Biochemist: The target is a LysR family transcriptional regulator from Alphaproteobacteria, possibly just one domain, and the binder is a 67-residue minibinder.

The target sequence is MEMFQVRYVLAAAKMLNFTKAATDCNVSQPALTKAVKTLEGELGAPLFHREGKRVLLSEFGRSILPHLQQIMQEAMQPGRHPFARA

The starting design is MEEERRVIVILAVRKKNGLAPGSAKARGTKKEAERAIRKAFEEAKEKYIVDEEVEKRFEKQLEKALN

Computed backbone of the complex, before any changes:
Amino acid sequence: MEMFQVRYVLAAAKMLNFTKAATDCNVSQPALTKAVKTLEGELGAPLFHREGKRVLLSEFGRSILPHLQQIMQEAMQPGRHPFARA
Amino acid sequence: MEEERRVIVILAVRKKNGLAPGSAKARGTKKEAERAIRKAFEEAKEKYIVDEEVEKRFEKQLEKALN
């Protein structure tokens, strides 16, 4: 789990639009989509459902967002890496 | 030097009526954190359906979190 993957998922969850989330993160939409899919694989379930161009949070996606937000908050502490190597 | 680490593992685990986030968080030395996370995972096996795929995801996340 990489911090950029968490950031991209949180942006996608906020905007429910992968194009807008990608713009917000200053990356291409394919890069954002790949990161989202990689994190979904690591967690073991989809976070989003697609209906054509519409993006919706899955039930699992809604339940895990607080956990991802907590990970992001802990990673933002100055002078500490979330998974630092000694 | 300080060896204290914060480790978190988050997985989709199956319960009666769908998927839920299963998470465990620990801090301490690498070995202390690993032991605590593994204990939490074994306890979760008593309450959730944990198949081989979930176990593989757990091991991979834990390895990354410790390194």
């Amino acid at each position: 789990m990489e911090m950029f993957q968490v950031r991209y998922v949180l942006a996608a969850a906020k905007m429910l639009n992968f194009t807008k989330a990608a713009t917000d993160c200053n990356v291409s939409q394919p890069a954002l989509t790949k990161a989202v899919k990689t994190l979904e694989g690591e967690l073991g379930a989809p976070l989003f459902h697609r209906e054509g161009k519409r993006v919706l949070l899955s039930e699992f996606g809604r339940s895990i967002l607080p956990h991802l937000q907590q990970i992001m908050q802990e990673a933002m502490q100055p002078g500490r890496h979330p998974f630092a190597r000694a | 030097m300080e060896e204290e680490r914060r480790v978190i593992v988050i997985l989709a685990v199956r319960k009666k009526n769908g998927l839920a986030p299963g998470s465990a968080k620990a801090r301490g030395t690498k070995k202390e954190a690993e032991r605590a996370i593994r204990k939490a995972f074994e306890e979760a096996k008593e309450k959730y359906i944990v198949d081989e795929e979930v176990e593989k995801r757990f091991e991979k996340q834990l390895e990354k979190a410790l390194n």

Where is the site?

Structural biologist: On a mostly helical surface, where the target's Leu43, Phe60, Ile64, His67 and Ile71 form a largely nonpolar patch bordered by Glu42, Glu74 and Arg80. Two binder strands and the second helix face it. All structures and binding effects here are computed, so they may be mistaken.

Biochemist: What do the binder mutations R6E and S23K do?

Structural biologist: Predicted binding is much stronger, and both are kept. Arg6, on the first strand, sits near the target's Arg80; Glu6 removes that like-charge pairing without making a steady contact. On the second strand, Ser23 only grazes the target's His67, whereas Lys23 hydrogen-bonds to Gln70. Either could help, and the pose also shifts.

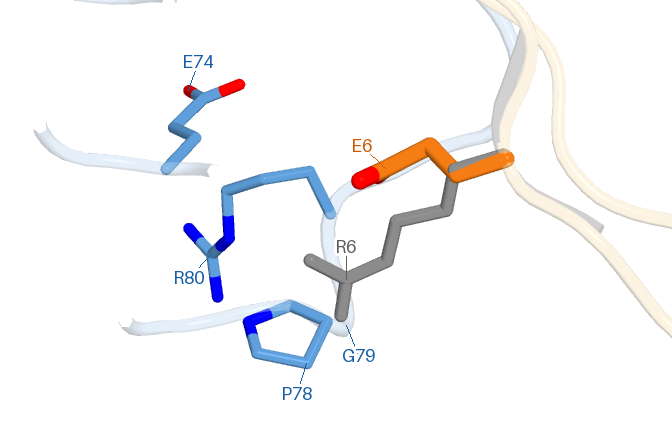
R6E near target Glu74 and Arg80, with the old binder overlaid on the new pose, the old side chain gray, the new one orange and target residues blue. The close-ups each come from a single predicted structure, whose polar contacts are dashed; the text follows the consensus of the predictions, so the two can differ.

Biochemist: And L11M, on the first strand?

Structural biologist: This variant is expected to be a stronger binder and becomes the best design so far. Leu11 hardly reaches the target's Glu42 and Leu43, while the longer, flexible methionine settles against Leu43, probably improving nonpolar packing.

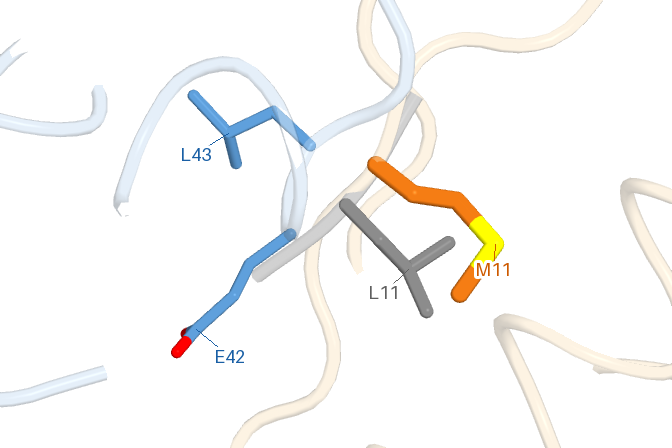
L11M beside target Glu42 and Leu43.

Biochemist: What about K25L with Q61L?

Structural biologist: Predicted binding is weaker, so neither stays. Lys25, on the second strand, trades a salt bridge with the target's Glu74 for packing against Ala84. Gln61, on the second helix, trades a hydrogen bond to the target's Glu42 backbone for simple contact. Met11 also leaves Leu43. Leucines seem poor substitutes for this polar pair.

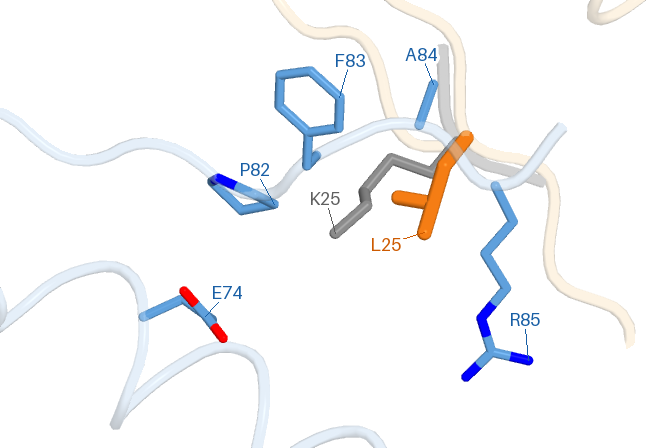
K25L near target Glu74, Phe83 and Ala84.

Biochemist: Suppose we combine L19F and R57K?

Structural biologist: That is expected to be a much weaker binder and is dropped. On the second strand, Phe19 adds the target's Ala45 to leucine's contact with Phe60. On the second helix, Arg57 lies along target residues Glu42 to Gly44, whereas lysine hydrogen-bonds to the Gly41 backbone. The pose shifts and Met11 loses Leu43, so blame is hard to assign.

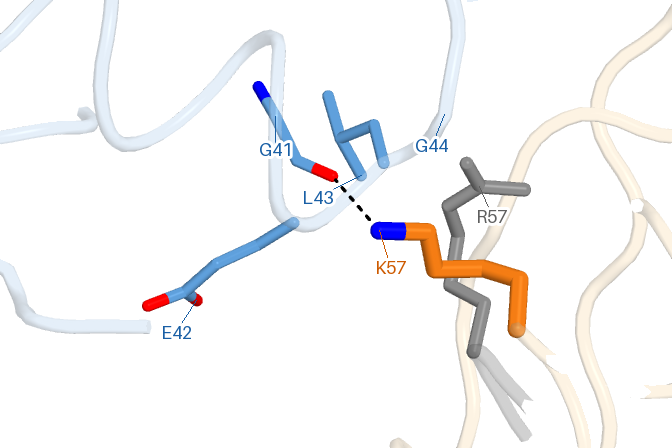
R57K beside target Gly41 to Gly44.

Biochemist: How does A12S fare?

Structural biologist: Predicted binding is far weaker, so alanine stays. Ala12, on the first strand, makes a backbone-to-backbone hydrogen bond with the target's Leu43 and touches Phe60. Serine keeps both and adds hydrogen bonds to the Leu43 and Gly44 backbone. The contacts don't explain the loss, though burying a hydroxyl may cost more than those bonds repay.

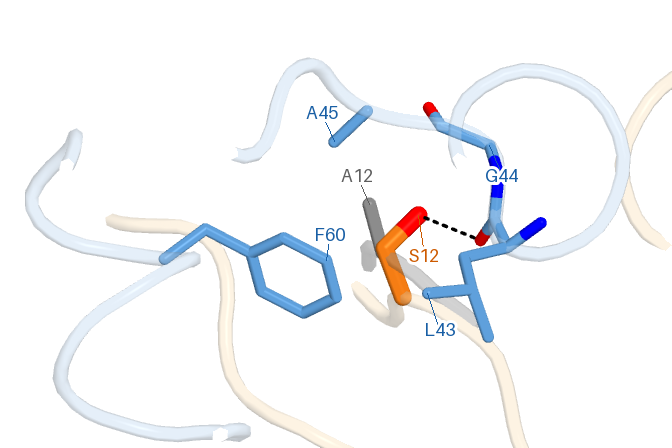
A12S among target Leu43, Gly44 and Phe60.

Biochemist: What happens with E6L and R57F?

Structural biologist: The variant is expected to be a far weaker binder and is discarded. In the best design so far, Glu6 now forms a salt bridge with the target's Arg80, which leucine cannot do. Phe57 covers the same target residues as arginine, but the binder's Ile10, Met11 and Gln61 lose contacts, suggesting wider disruption.

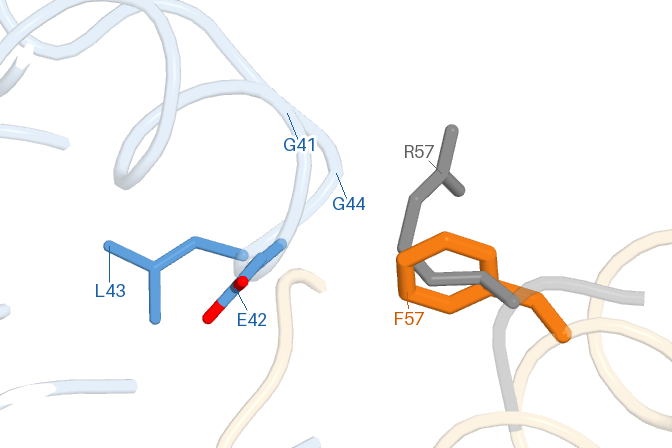
R57F against target Glu42, Leu43 and Gly44.

Biochemist: And R57E together with Q61L?

Structural biologist: Predicted binding is much weaker, with no reliable pose, and both are rejected. The pair removes Arg57's packing and Gln61's backbone hydrogen bond. A glutamate near the target's Glu42 might also be repelled.

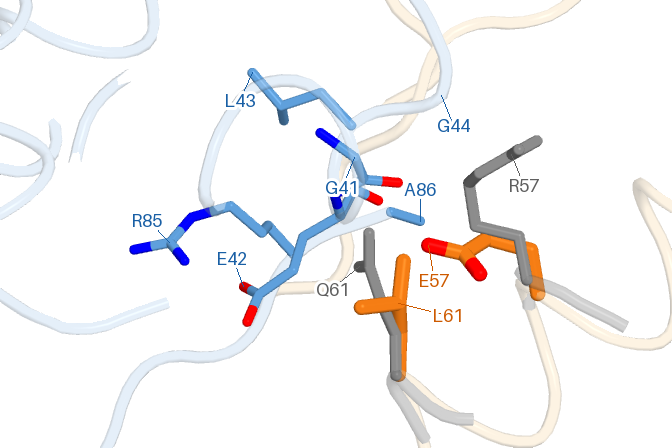
R57E and Q61L with target Gly41 to Gly44.

Biochemist: What of A20I and R27N, on the second strand?

Structural biologist: Predicted binding is weaker, so they are left behind. Isoleucine, like alanine, only brushes the target's Phe60, and Asn27 removes a positive charge near the target's Arg80. Neither obviously explains the result, although the binder's Ile10 loses contact with Leu43.

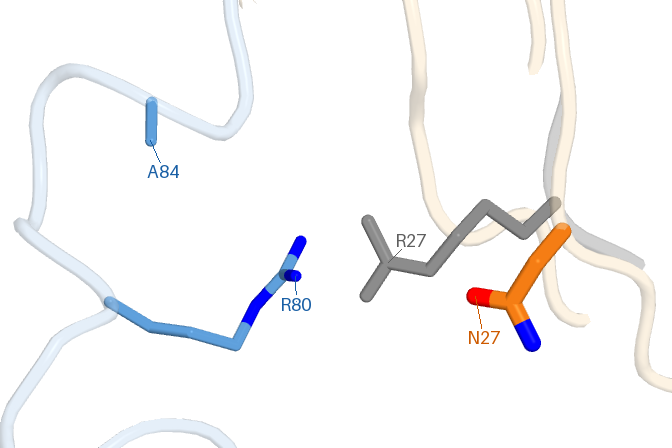
R27N near target Arg80 and Ala84.

Biochemist: How about A12L with L19G?

Structural biologist: This is expected to be a much weaker binder, without a dependable pose, and it is dropped. Both original residues touch the target's Phe60. Leucine may crowd the backbone hydrogen bond at position 12, while glycine removes a packing side chain and may loosen the strand.

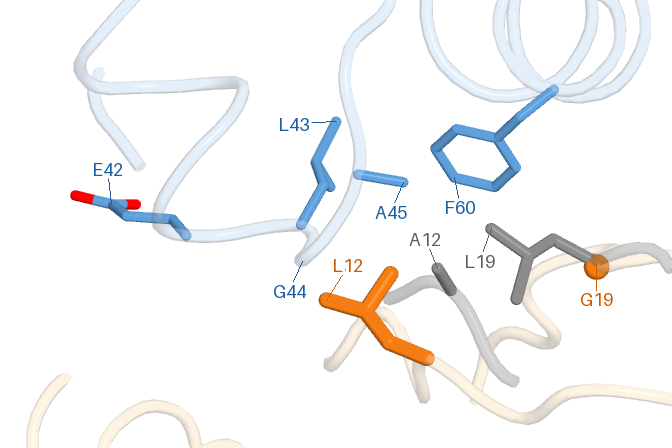
A12L and L19G overlaid on the earlier pose, near target Leu43, Ala45 and Phe60.

Biochemist: What do N17D and G22F give?

Structural biologist: Predicted binding is stronger, making this the best design so far. Neither position 17, in a loop, nor 22, on the second strand, steadily touches the target before or after. Contacts don't account for the gain; perhaps the binder's own fold is steadier.

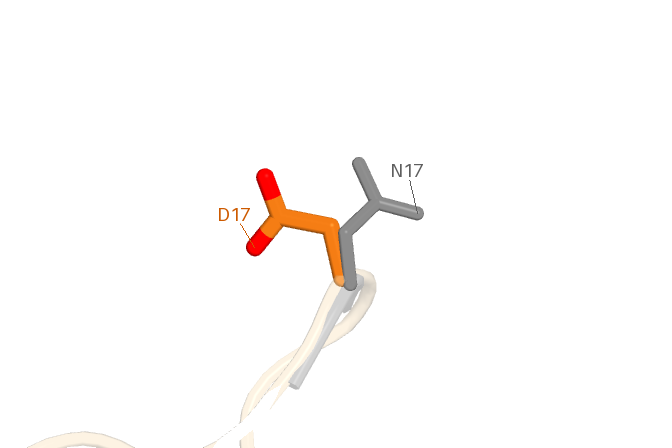
N17D, with no target residue close enough to draw.

Biochemist: And P21H with K64L?

Structural biologist: The variant is expected to be a far weaker binder and is not kept. Pro21, on the second strand, rests on the target's Ser63, Ile64 and His67. Histidine keeps those contacts and adds Phe60 and hydrogen bonds to Ser63 and His67, but may fit less comfortably than the compact proline. On the second helix, Leu64 forfeits lysine's salt bridge with the target's Glu42.

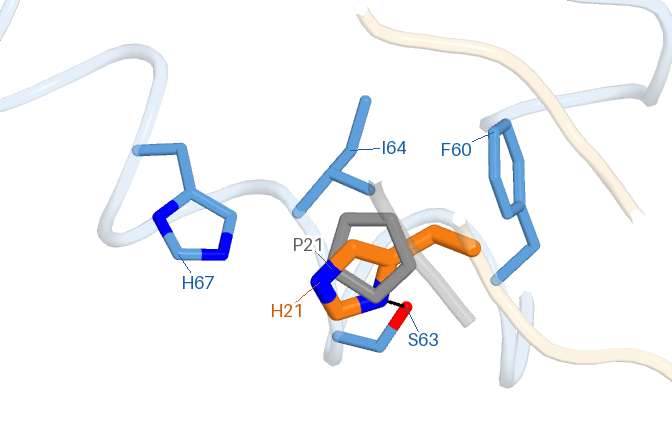
P21H against target Phe60, Ser63, Ile64 and His67.

Biochemist: Does E4Q change anything?

Structural biologist: Predicted binding is about the same, so Glu4 remains. Neither side chain makes a lasting target contact from this loop, which fits the charge mattering little.

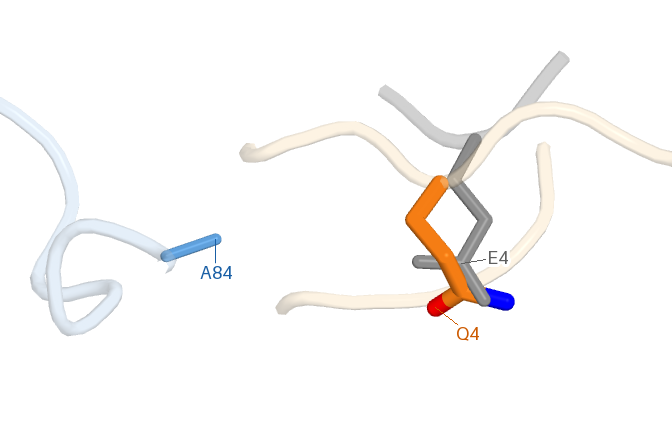
E4Q near target Ala84.

Biochemist: What about P21R and R57K?

Structural biologist: Predicted binding is far weaker, no convincing pose emerges, and neither is retained. A long, charged side chain replaces proline on the patch around the target's Ile64, while Arg57, which rests on the target's Gly44, loses its flat guanidinium group. Either could be responsible.

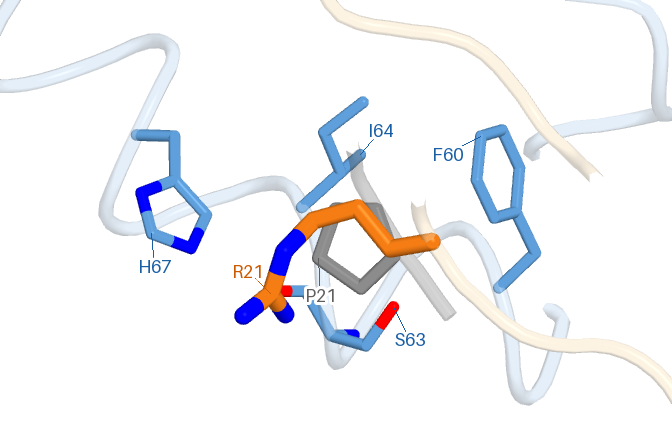
P21R with target Phe60, Ser63, Ile64 and His67.

Biochemist: And P21K with R27M?

Structural biologist: This is expected to be a much weaker binder, so it is set aside. Lys21 touches the target's Phe60, Ile64 and His67 but loses Ser63, and the binder's Ile10 loses the target's Met1. Position 27 makes no steady contact either way, so I suspect losing the small, rigid proline matters more.

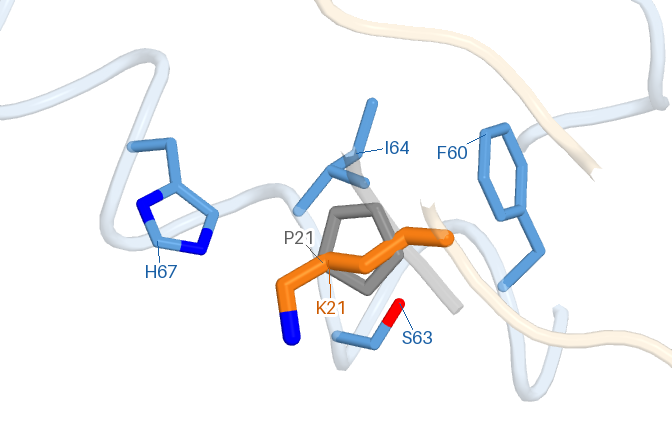
P21K beside target Phe60, Ser63, Ile64 and His67.

Biochemist: How do M11V and K23F compare with the best design so far?

Structural biologist: Predicted binding is weaker, and both are dropped. The shorter Val11 scarcely reaches the target's Leu43. Lys23 by now lies against the target's His67 and Ile71, while phenylalanine keeps only His67. New polar contacts from the binder's Arg57 and Lys64 apparently don't compensate.

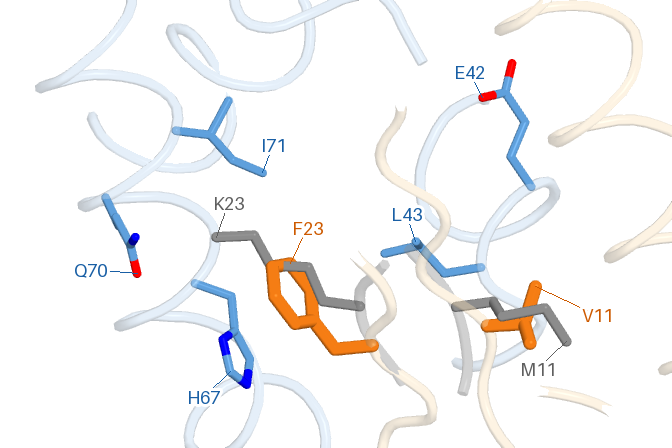
K23F and M11V with target Leu43, His67 and Ile71.

Biochemist: What comes of E4A with R57Y?

Structural biologist: The pair is expected to make a far weaker binder and is rejected. Position 4 still has no steady contact. Tyr57 keeps arginine's contact with the target's Gly44 and hydrogen-bonds to the backbone of Gly41 and Glu42, but the binder's Gln61 loses its own bond there. Position 57 is the likelier cause, though it is not isolated.

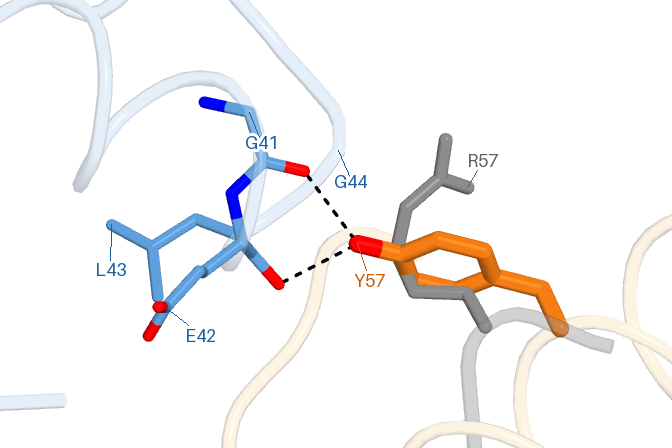
R57Y beside target Gly41 to Gly44.

Biochemist: And I10E with A20L?

Structural biologist: Predicted binding is much weaker, with no trustworthy pose, so neither survives. Ile10, on the first strand, nestles among the target's Met1, Leu43, Ile64 and Ile71, where burying a carboxylate should be costly. Ala20 only skims Phe60, making it the lesser suspect.

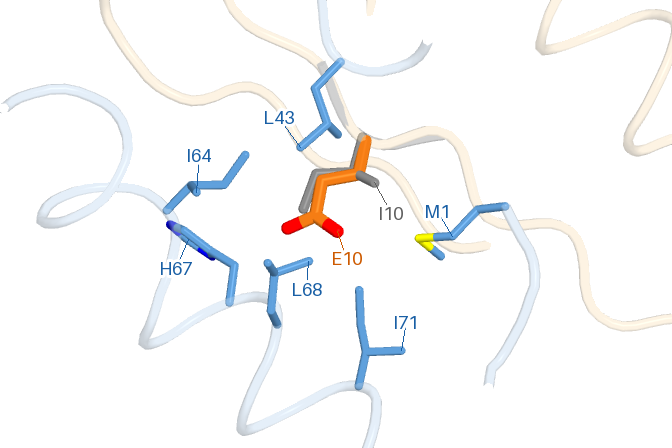
I10E overlaid on the earlier pose, among target Met1, Leu43, Ile64 and Ile71.

Biochemist: What about L19F with K23Y?

Structural biologist: This variant is expected to be a stronger binder, and both mutations are kept. Phe19 again reaches the target's Ala45 as well as Phe60, and Tyr23 preserves lysine's contacts with His67 and Ile71. The binder's Ile10 gains Leu68, Ala12 gains Gly44, and Lys15 pairs with Glu59, although Lys64 loses its salt bridge. The aromatic rings may seat the strands more snugly. L19F's earlier setback may therefore reflect its partner, R57K.

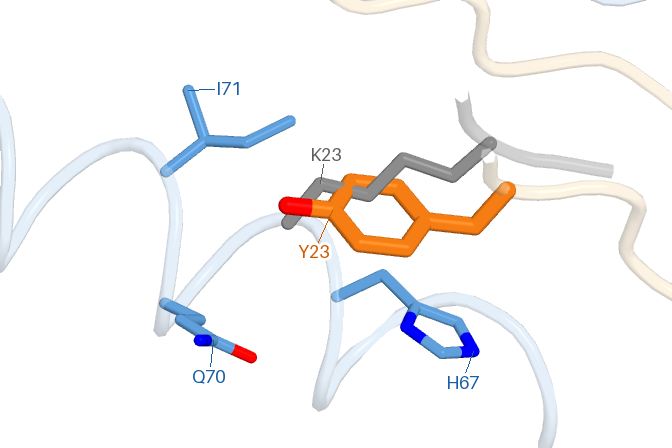
K23Y beside target His67, Gln70 and Ile71.

Biochemist: Which design is best overall?

Structural biologist: That last one, carrying R6E, L11M, N17D, L19F, G22F and S23Y relative to the start. Its predicted binding is much stronger than the starting design's, and its interface is confidently modelled.

Its sequence is MEEEREVIVIMAVRKKDGFAPFYAKARGTKKEAERAIRKAFEEAKEKYIVDEEVEKRFEKQLEKALN

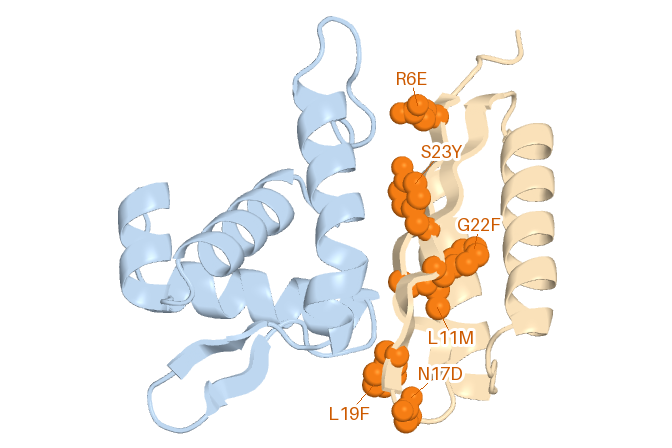
The final complex, with the target pale blue, the binder pale orange and side chains that differ from the start as orange spheres.

Biochemist: So what does this target want from a binder?

Structural biologist: The predictions favor a nonpolar center on the binder's strands: Ile10 in the hydrophobic patch, Met11 reaching the target's Leu43, a small Ala12 bonded to that residue's backbone, and a compact Pro21 against Ile64 and His67. The aromatic pair Phe19 and Tyr23 extends the coverage.

Around the edge, they favor the binder's Glu6, Lys15 and Lys25 opposite the target's Arg80, Glu59 and Glu74, with the binder's Arg57 and Gln61 along the stretch from Glu42 to Gly44. They disfavor a hydroxyl at position 12 and, judging from paired mutations, bulk there, charge at 10, or replacing Pro21 or Arg57. Extra hydrogen bonds alone are no guarantee of stronger predicted binding.